# Fitting a nanobody to the helix of a thioredoxin family protein

How do you grip a helix whose surface mixes grease and charge? On this thioredoxin family protein from Chloroflexota, leucine sits among small polar groups and long, positively charged side chains, with a loop and a strand running alongside. A binder has to cover the nonpolar parts without stranding the polar ones.

The structures and effects described here come from a structural model, so they are plausible predictions that no measurement has checked.

Target: MTGKDRLKIDLLYFEGCPSWQEALSNLKTALLRKGVAAEIRPIRVEDEAQAAALRFNGSPSFQIDGRDWWPEERQGYPLCCRVYPTQAGLRGAPGVEMLQAKLDEILL

Starting nanobody: QVQLQESGGGLVQAGGSLRLSCAASGNISSIDTYGWYRQAPGKEREFVAAISWSGSTYYADSVKGRFTISRDNAKNTVYLQMNSLKPEDTAVYYCASDLLDYWGQGTQVTVSS

Backbone model:
């Protein structure tokens, strides 16, 4: 992979879940620490039809090319908050280290 | 458009200290995290330190305990306090915005033994 291509990251969120701003900040920090150039596209998910079309796994979620960074098997796509198992416990946003580890996987 | 301007580099003896500054101007309201990188001759540019909008700080292992990153949001300026400098810290130091969209021109730090 050339270092000139910017990674295109979709941040899917539902306004009723307040952690998406923390998730955005954590992602920016992880990208900077990893030296990864990126374009972040916030996508506000407003209804269940849109959630299903985007395969939205709860707010916030990160996708590249329509693929969720932590894939889940789901029977539906409700507008809800997502819970992440961080080192500090269950949180509404992934931590910087979780995001760095995922970036390492994506860039391989 | 964003401009980042580093200052404070120079020549210093090993064990000495320098403080680098990075002044940010332009359309900076969307920038949450700033970082310092460095590049020695013949080496890849490497991460040194980062500071988020909330004040959380991150450091490369090689500089932990010796370097301190800070920011003054009123002045839109990020600082890197470098203590206990070693010859291996010799490099051009660059300030960078998150997403790596914008970079300063760099400031030379030379540490003599």
């Amino acid at each position: 992979m050339t270092g000139k291509d910017r990674l295109k990251i979709d941040l899917l969120y539902f306004e009723g879940c307040p952690s998406w701003q923390e998730a955005l900040s954590n992602l920016k920090t992880a990208l900077l620490r990893k030296g990864v150039a990126a374009e972040i596209r916030p996508i506000r998910v407003e209804d269940e039809a849109q959630a299903a079309a985007l395969r939205f796994n709860g707010s916030p979620s990160f996708q590249i090319d329509g693929r969720d960074w932590w894939p889940e098997e789901r029977q539906g796509y409700p507008l809800c908050c997502r819970v992440y198992p961080t080192q500090a416990g269950l949180r509404g946003a992934p931590g910087v280290e979780m995001l760095q580890a995922k970036l390492d996987e994506i860039l391989l | 458009q964003v401009q980042l301007q580093e200052s404070g580099g120079g020549l210093v003896q090993a064990g000495g200290s320098l403080r680098l500054s990075c002044a940010a101007s332009g359309n900076i309201s969307s920038i949450d995290t700033y970082g310092w990188y460095r590049q020695a001759p013949g080496k890849e540019r490497e991460f040194v330190a980062a500071i988020s909008w909330s004040g959380s700080t991150y450091y490369a292992d090689s500089v932990k305990g010796r370097f301190t990153i800070s920011r003054d949001n009123a002045k839109n300026t990020v600082y890197l306090q470098m203590n206990s400098l070693k010859p291996e810290d010799t490099a051009v130091y660059y300030c960078a915005s998150d997403l790596l969209d914008y970079w300063g021109q760099g400031t030379q730090v030379t540490v003599s033994s």

Numbering runs sequentially along each chain, without an antibody scheme. Each step modifies the baseline, the best design so far.

## Around the helix and its neighboring loops

The first step changes A to M at position 96, where the CDR3 alanine only grazes the target's L32. The variant ranks far lower, and the model cannot place it reliably. Methionine may be too long for the space.

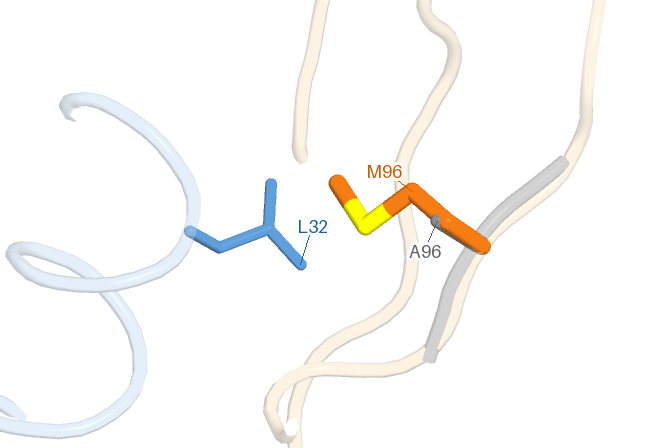
A to M at position 96 near target L32, overlaid on the baseline pose, with the old side chain gray, the new one orange and the target blue. Dashes in these pictures mark polar contacts in a single prediction; the description keeps to bonds found in a majority of the models.

Next come Y to L at position 34 in CDR1 and S to Y at position 52 in CDR2. The original residues brush target L32 and T29, respectively. This pair underperforms badly in silico, with no dependable binding geometry. Either the lost ring or the added one could be responsible.

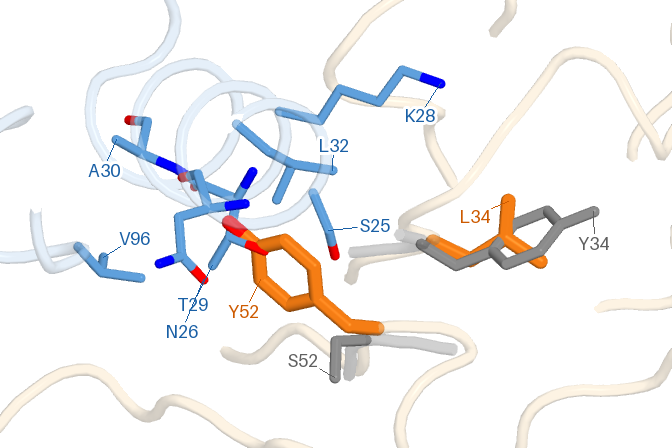
Y to L at position 34 and S to Y at position 52, overlaid on the baseline pose near target S25, T29 and L32.

Step 3 pairs Y to W at position 59, which skims target R33, with D to R at position 101, which forms a salt bridge with target R6. The modelled interaction gets much weaker and its geometry uncertain. Two facing arginines could repel, although the tryptophan may also contribute.

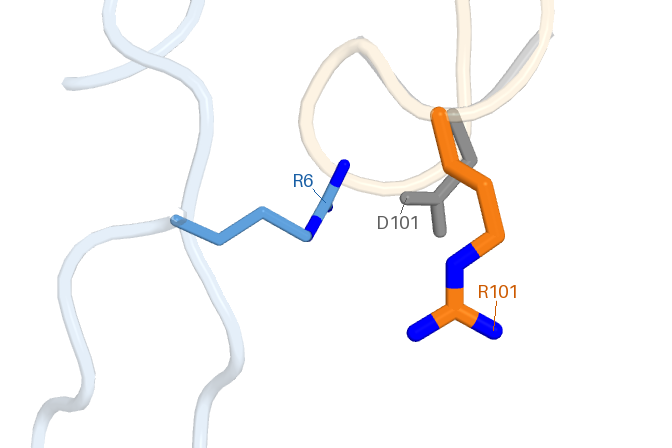
D to R at position 101, with target R6.

Step 4 takes S to K at position 52, replacing the serine that lightly meets target T29. It ranks lower. No convincing complex emerges, so there are no contacts to explain why.

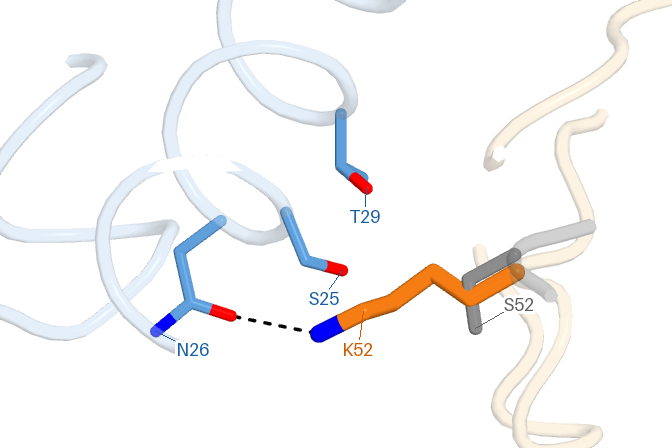
S to K at position 52, with target S25, N26 and T29.

Step 5 combines D to S at position 32 and L to M at position 100. The aspartate makes a salt bridge with target K28, while the leucine rests on the target's G35, V36 and A37 loop. The result is far inferior by the score and has no settled placement. Lost charge pairing or a more flexible loop contact might be the cost.

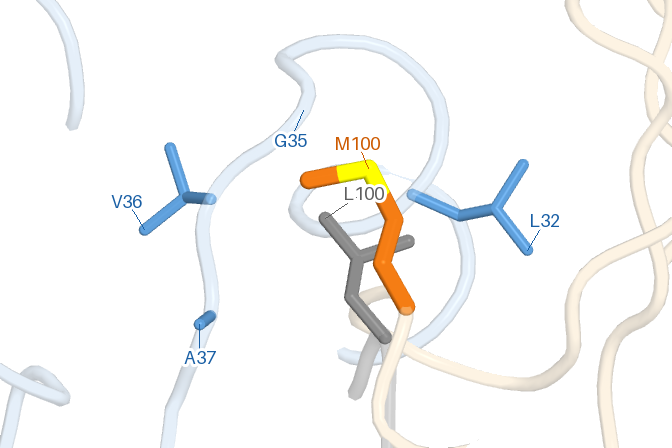
L to M at position 100, overlaid on the baseline pose beside target L32, G35, V36 and A37.

In step 6, Y to E at position 34 accompanies L to A at position 99. The tyrosine grazes target L32; the leucine lies against target I40 and hydrogen bonds through its backbone to R6. The variant underperforms in silico, without a trustworthy pose. A charge near L32 may be unwelcome, but the two effects cannot be separated.

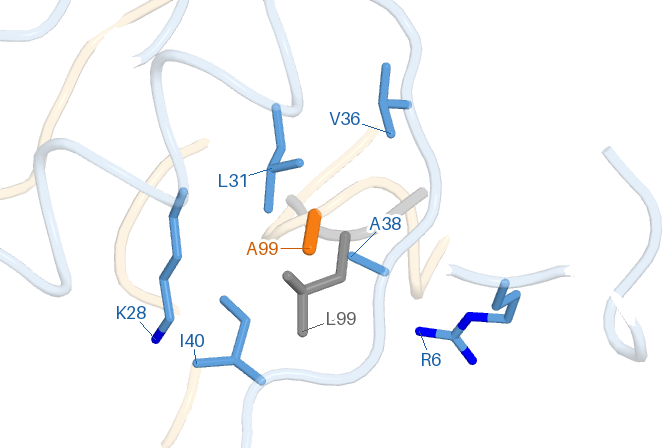
L to A at position 99, with target residues including R6, L31 and I40.

Step 7 changes T to I at position 33, whose threonine nestles against target T29 and hydrogen bonds to it. The modelled interaction becomes much weaker, and no clear arrangement appears. Isoleucine both removes the hydroxyl and adds bulk, perhaps more than this spot accepts.

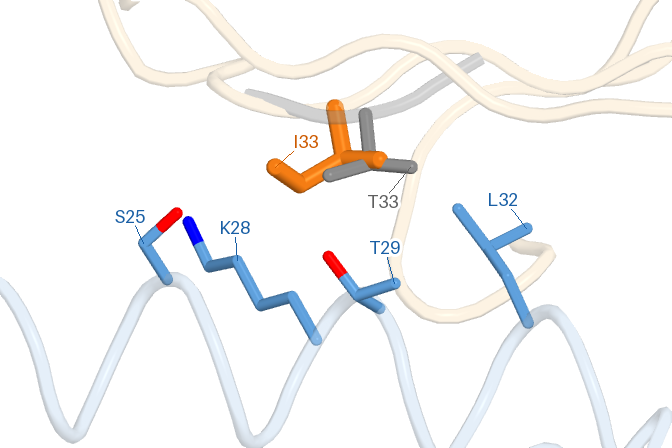
T to I at position 33, with target S25, K28, T29 and L32.

Step 8 tries D to E at position 32 and L to G at position 99, altering the partners of target K28 and of R6 and I40, respectively. The ranking is essentially unchanged, and the starting design remains the baseline.

E32 finds no lasting partner, and G99 only skims the helix. The binder's S30 and T33 lose hydrogen bonds, but its D98 gains a salt bridge with target K28, which may help compensate.

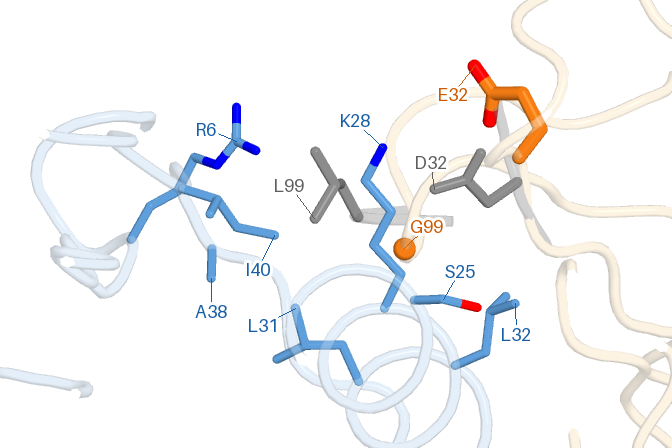
D to E at position 32 and L to G at position 99, with target residues including R6, K28 and I40.

Step 9 substitutes A to V at position 96, the alanine just within reach of target L32. This design far outperforms the baseline in silico and replaces it. Valine now packs against L32, although the binder's L100 loses touch with target A37. A short, branched side chain seems to fill a gap that methionine may overfill.

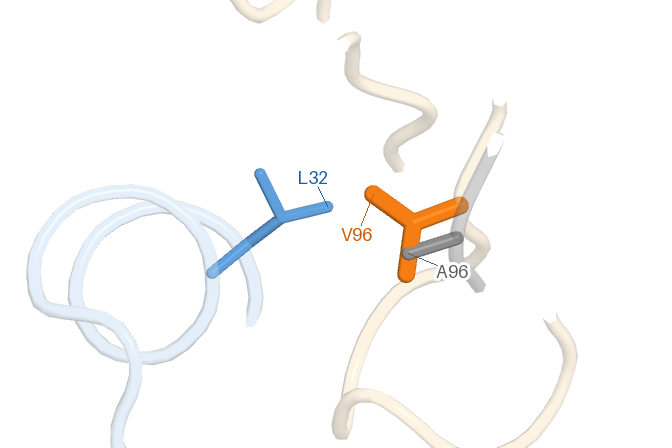
A to V at position 96, with target L32.

## The helix face and the adjoining strand

Step 10 makes T to Y at position 33 and L to Q at position 99. The threonine contacts target T29 and L32, and the leucine covers I40. The design ranks far lower and cannot be positioned with confidence. A bulky ring against the helix is one suspect, a polar amide against I40 another.

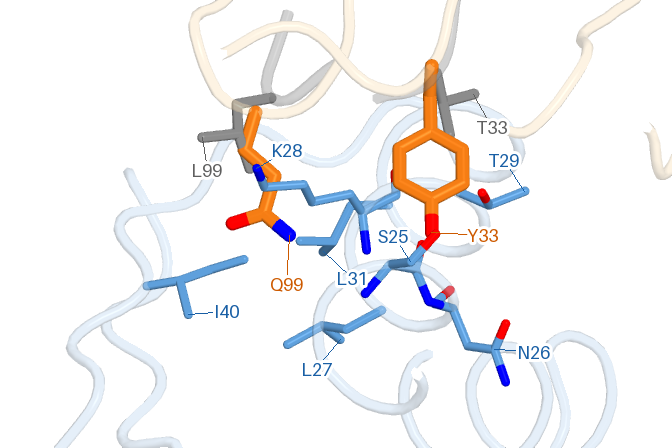
T to Y at position 33 and L to Q at position 99, overlaid on the baseline pose near target K28, T29 and I40.

Step 11 stays within CDR3: D to F at position 98, which leans on target K28, and L to M at position 100, which touches target L32, G35 and V36. It is much inferior by the score, with no reliable complex. Removing an acid beside lysine could hurt, though methionine at 100 has now appeared in two low-ranking pairs.

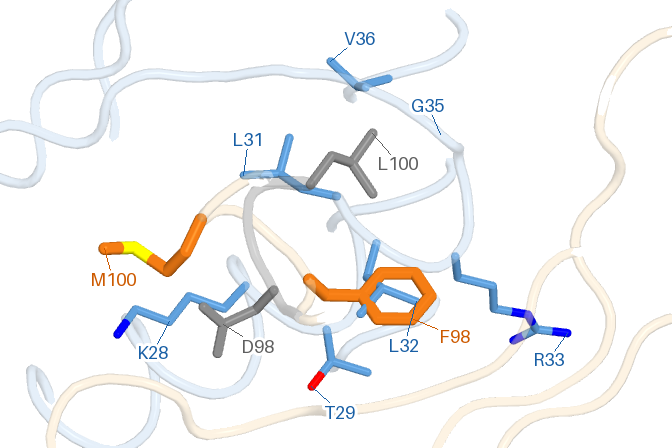
D to F at position 98 and L to M at position 100, overlaid on the baseline pose near target K28, L32 and V36.

Step 12 brings Y to R at position 58 and D to T at position 98. The tyrosine spans the target's T29, R33 and V96, and the aspartate sits against K28. The variant ranks far lower.

Here the nanobody docks differently. R58 forms a salt bridge with target E72 and a hydrogen bond to the V83 backbone, while T98 meets target V83 and L90. These contacts apparently cannot make up for the original ones.

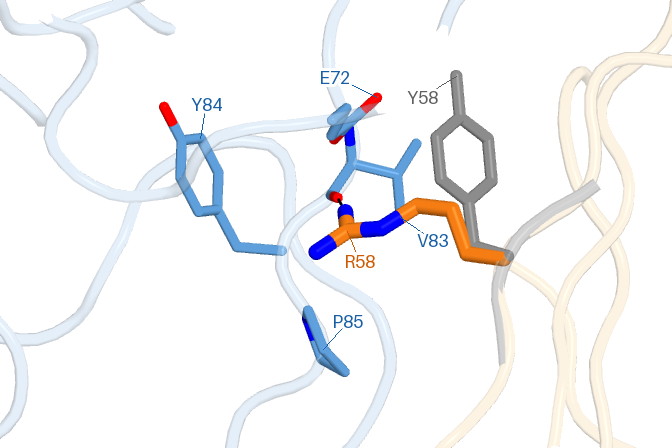
Y to R at position 58 near target E72, V83, Y84 and P85, with the baseline binder overlaid on the variant's pose.

Step 13 replaces two acids, with D to L at position 32 and D to Q at position 98. In this baseline, D32 hydrogen bonds to target S25, and D98 adjoins K28. The modelled interaction weakens sharply, leaving the pose unresolved. Stripping both negative charges from around a lysine is a plausible cause.

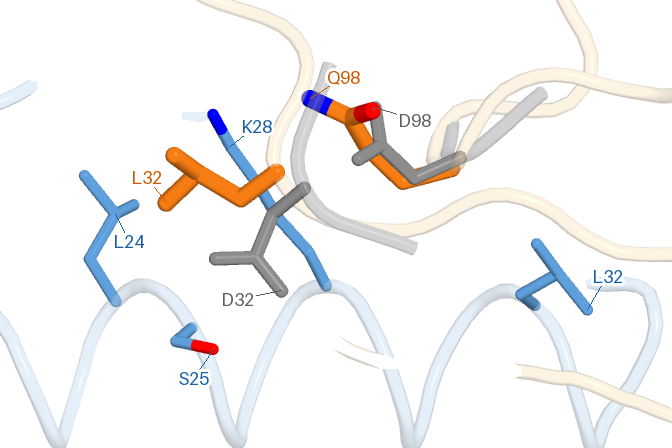
D to L at position 32 and D to Q at position 98, with target L24, S25, K28 and L32.

Step 14 changes Y to Q at position 58, the ring across target T29, R33 and V96, and L to F at position 99, next to target I40. It underperforms heavily in silico and yields no credible pose. Glutamine may cover too little surface, or phenylalanine may crowd the strand.

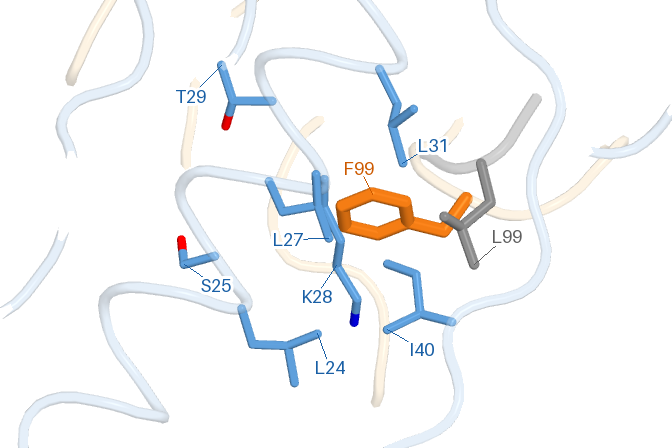
L to F at position 99, overlaid on the baseline pose near target K28, L31 and I40.

Step 15 joins D to T at position 98, beside target K28, with D to E at position 101, the salt bridge partner of target R6. It too ranks far lower, with uncertain placement. Glutamate keeps its charge, so the lost acid at 98 is a suspect, but neither substitution is isolated.

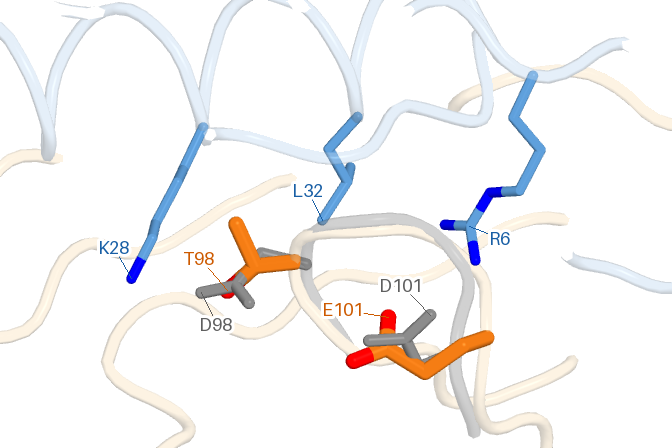
D to T at position 98 and D to E at position 101, with target R6, K28 and L32.

## The two ends of the site

Step 16 tests S to K at position 52 on the valine-bearing baseline, where the serine still only brushes target T29. The design is inferior by the score. Lysine hydrogen bonds to target S25 and N26 and lies along S25 and T29, so the new contacts do not explain the drop.

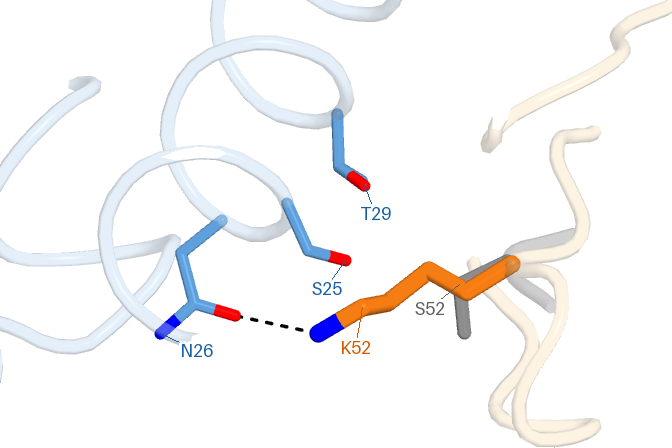
S to K at position 52, beside target S25, N26 and T29.

Step 17 couples T to V at position 33 with L to F at position 100. The threonine hydrogen bonds to target T29, and the leucine touches L32, G35 and V36. The modelled interaction gets stronger, and both substitutions enter the baseline.

V33 rests on target K28 and T29, while F100 extends its reach to L31. The binder's S30 loses its backbone hydrogen bond to K28, and its V96 loses packing with L32. Valine keeps threonine's size, unlike isoleucine, and the ring covers more nonpolar surface. Either could account for the gain.

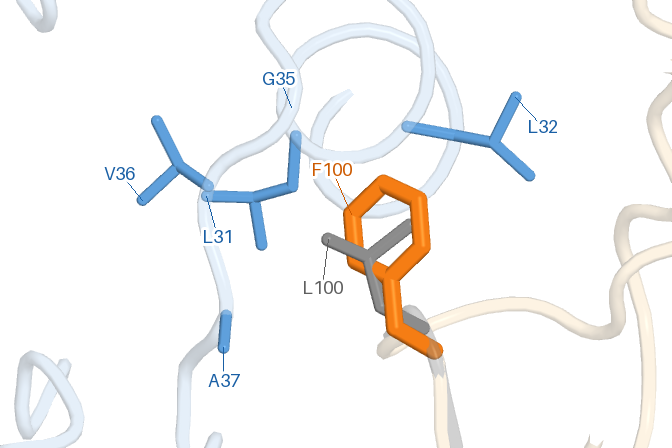
L to F at position 100, with target L31, L32, G35, V36 and A37.

Step 18 is S to Y at position 52, where the serine now grazes target S25. It ranks far lower, and the model finds no firm pose. As in step 2, a rigid ring may fit poorly this close to the helix.

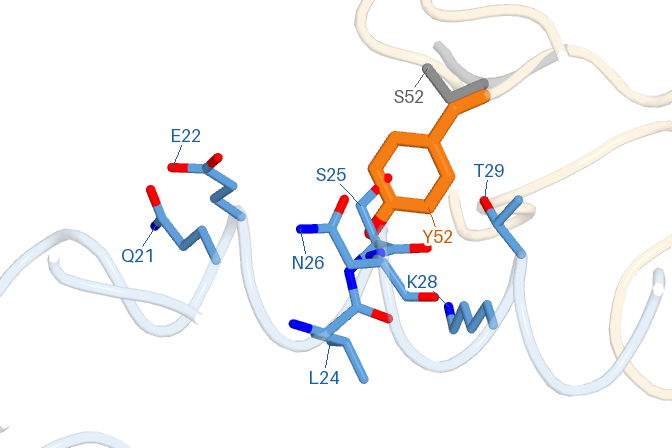
S to Y at position 52, overlaid on the baseline pose near target S25, N26 and T29.

Step 19 combines S to K at position 52, near target S25, with D to Y at position 101, the salt bridge partner of target R6. The pair outperforms the baseline in silico and is kept.

K52 lies against target S25 and hydrogen bonds to N26. Y101 packs against R6, plausibly because aromatic rings suit arginine's flat, charged group. F100 picks up target A37, while D32 and V33 lose some packing. Lysine alone ranked lower on earlier baselines, which hints at the tyrosine or the changed surroundings, but does not establish either.

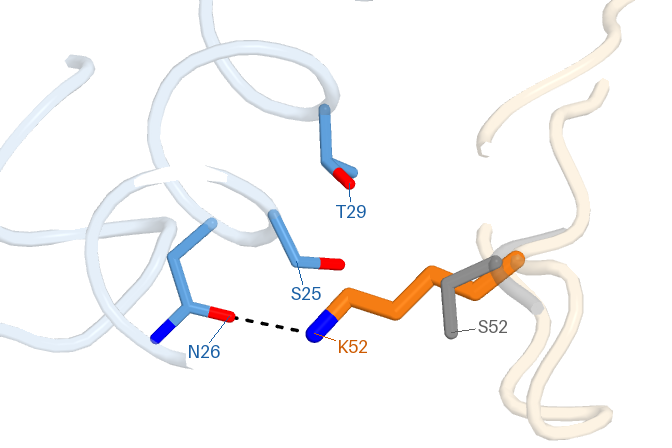
S to K at position 52, shown with target S25, N26 and T29.

## What this target wants

The step 19 design is the best overall, ranking far above the start with a confidently predicted interface. It carries V33, K52, V96, F100 and Y101.

Final nanobody: QVQLQESGGGLVQAGGSLRLSCAASGNISSIDVYGWYRQAPGKEREFVAAIKWSGSTYYADSVKGRFTISRDNAKNTVYLQMNSLKPEDTAVYYCVSDLFYYWGQGTQVTVSS

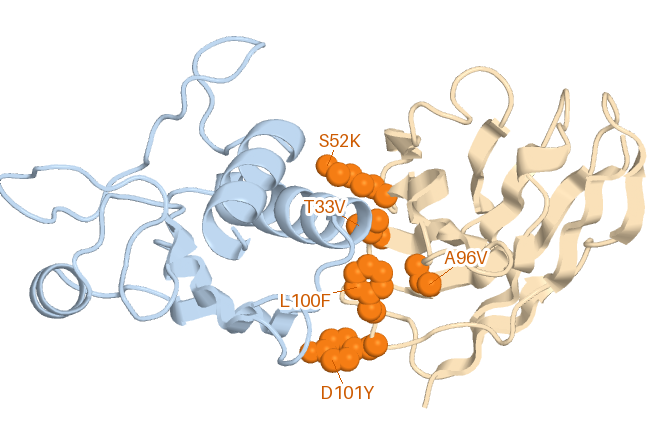
The whole final complex, with the target pale blue, the binder pale orange and side chains that differ from the start as orange spheres.

The predictions favor close nonpolar packing around the target's L32. The clearest evidence is a small, branched valine at binder position 96, which touches L32 again in the final model. The binder's F47 and F100 also surround that leucine, with F100 extending over the loop and framework Y37 hydrogen bonding to the target backbone.

Further out, the models favor keeping binder Y58 across target T29, R33 and V96, and L99 against I40. Aspartates at binder positions 32 and 98 suit target S25 and K28, although changes there were only tested in pairs. A compact residue fits position 33. Lysine at 52 with tyrosine at 101 is favored as a combination, showing that an aromatic contact with target R6 can be acceptable in place of a salt bridge.

The predictions argue against methionine at binder position 96, isoleucine at 33, tyrosine at 52 and lysine at 52 by itself. With less certainty, they also discourage removing the acid at 98 or the ring at 58.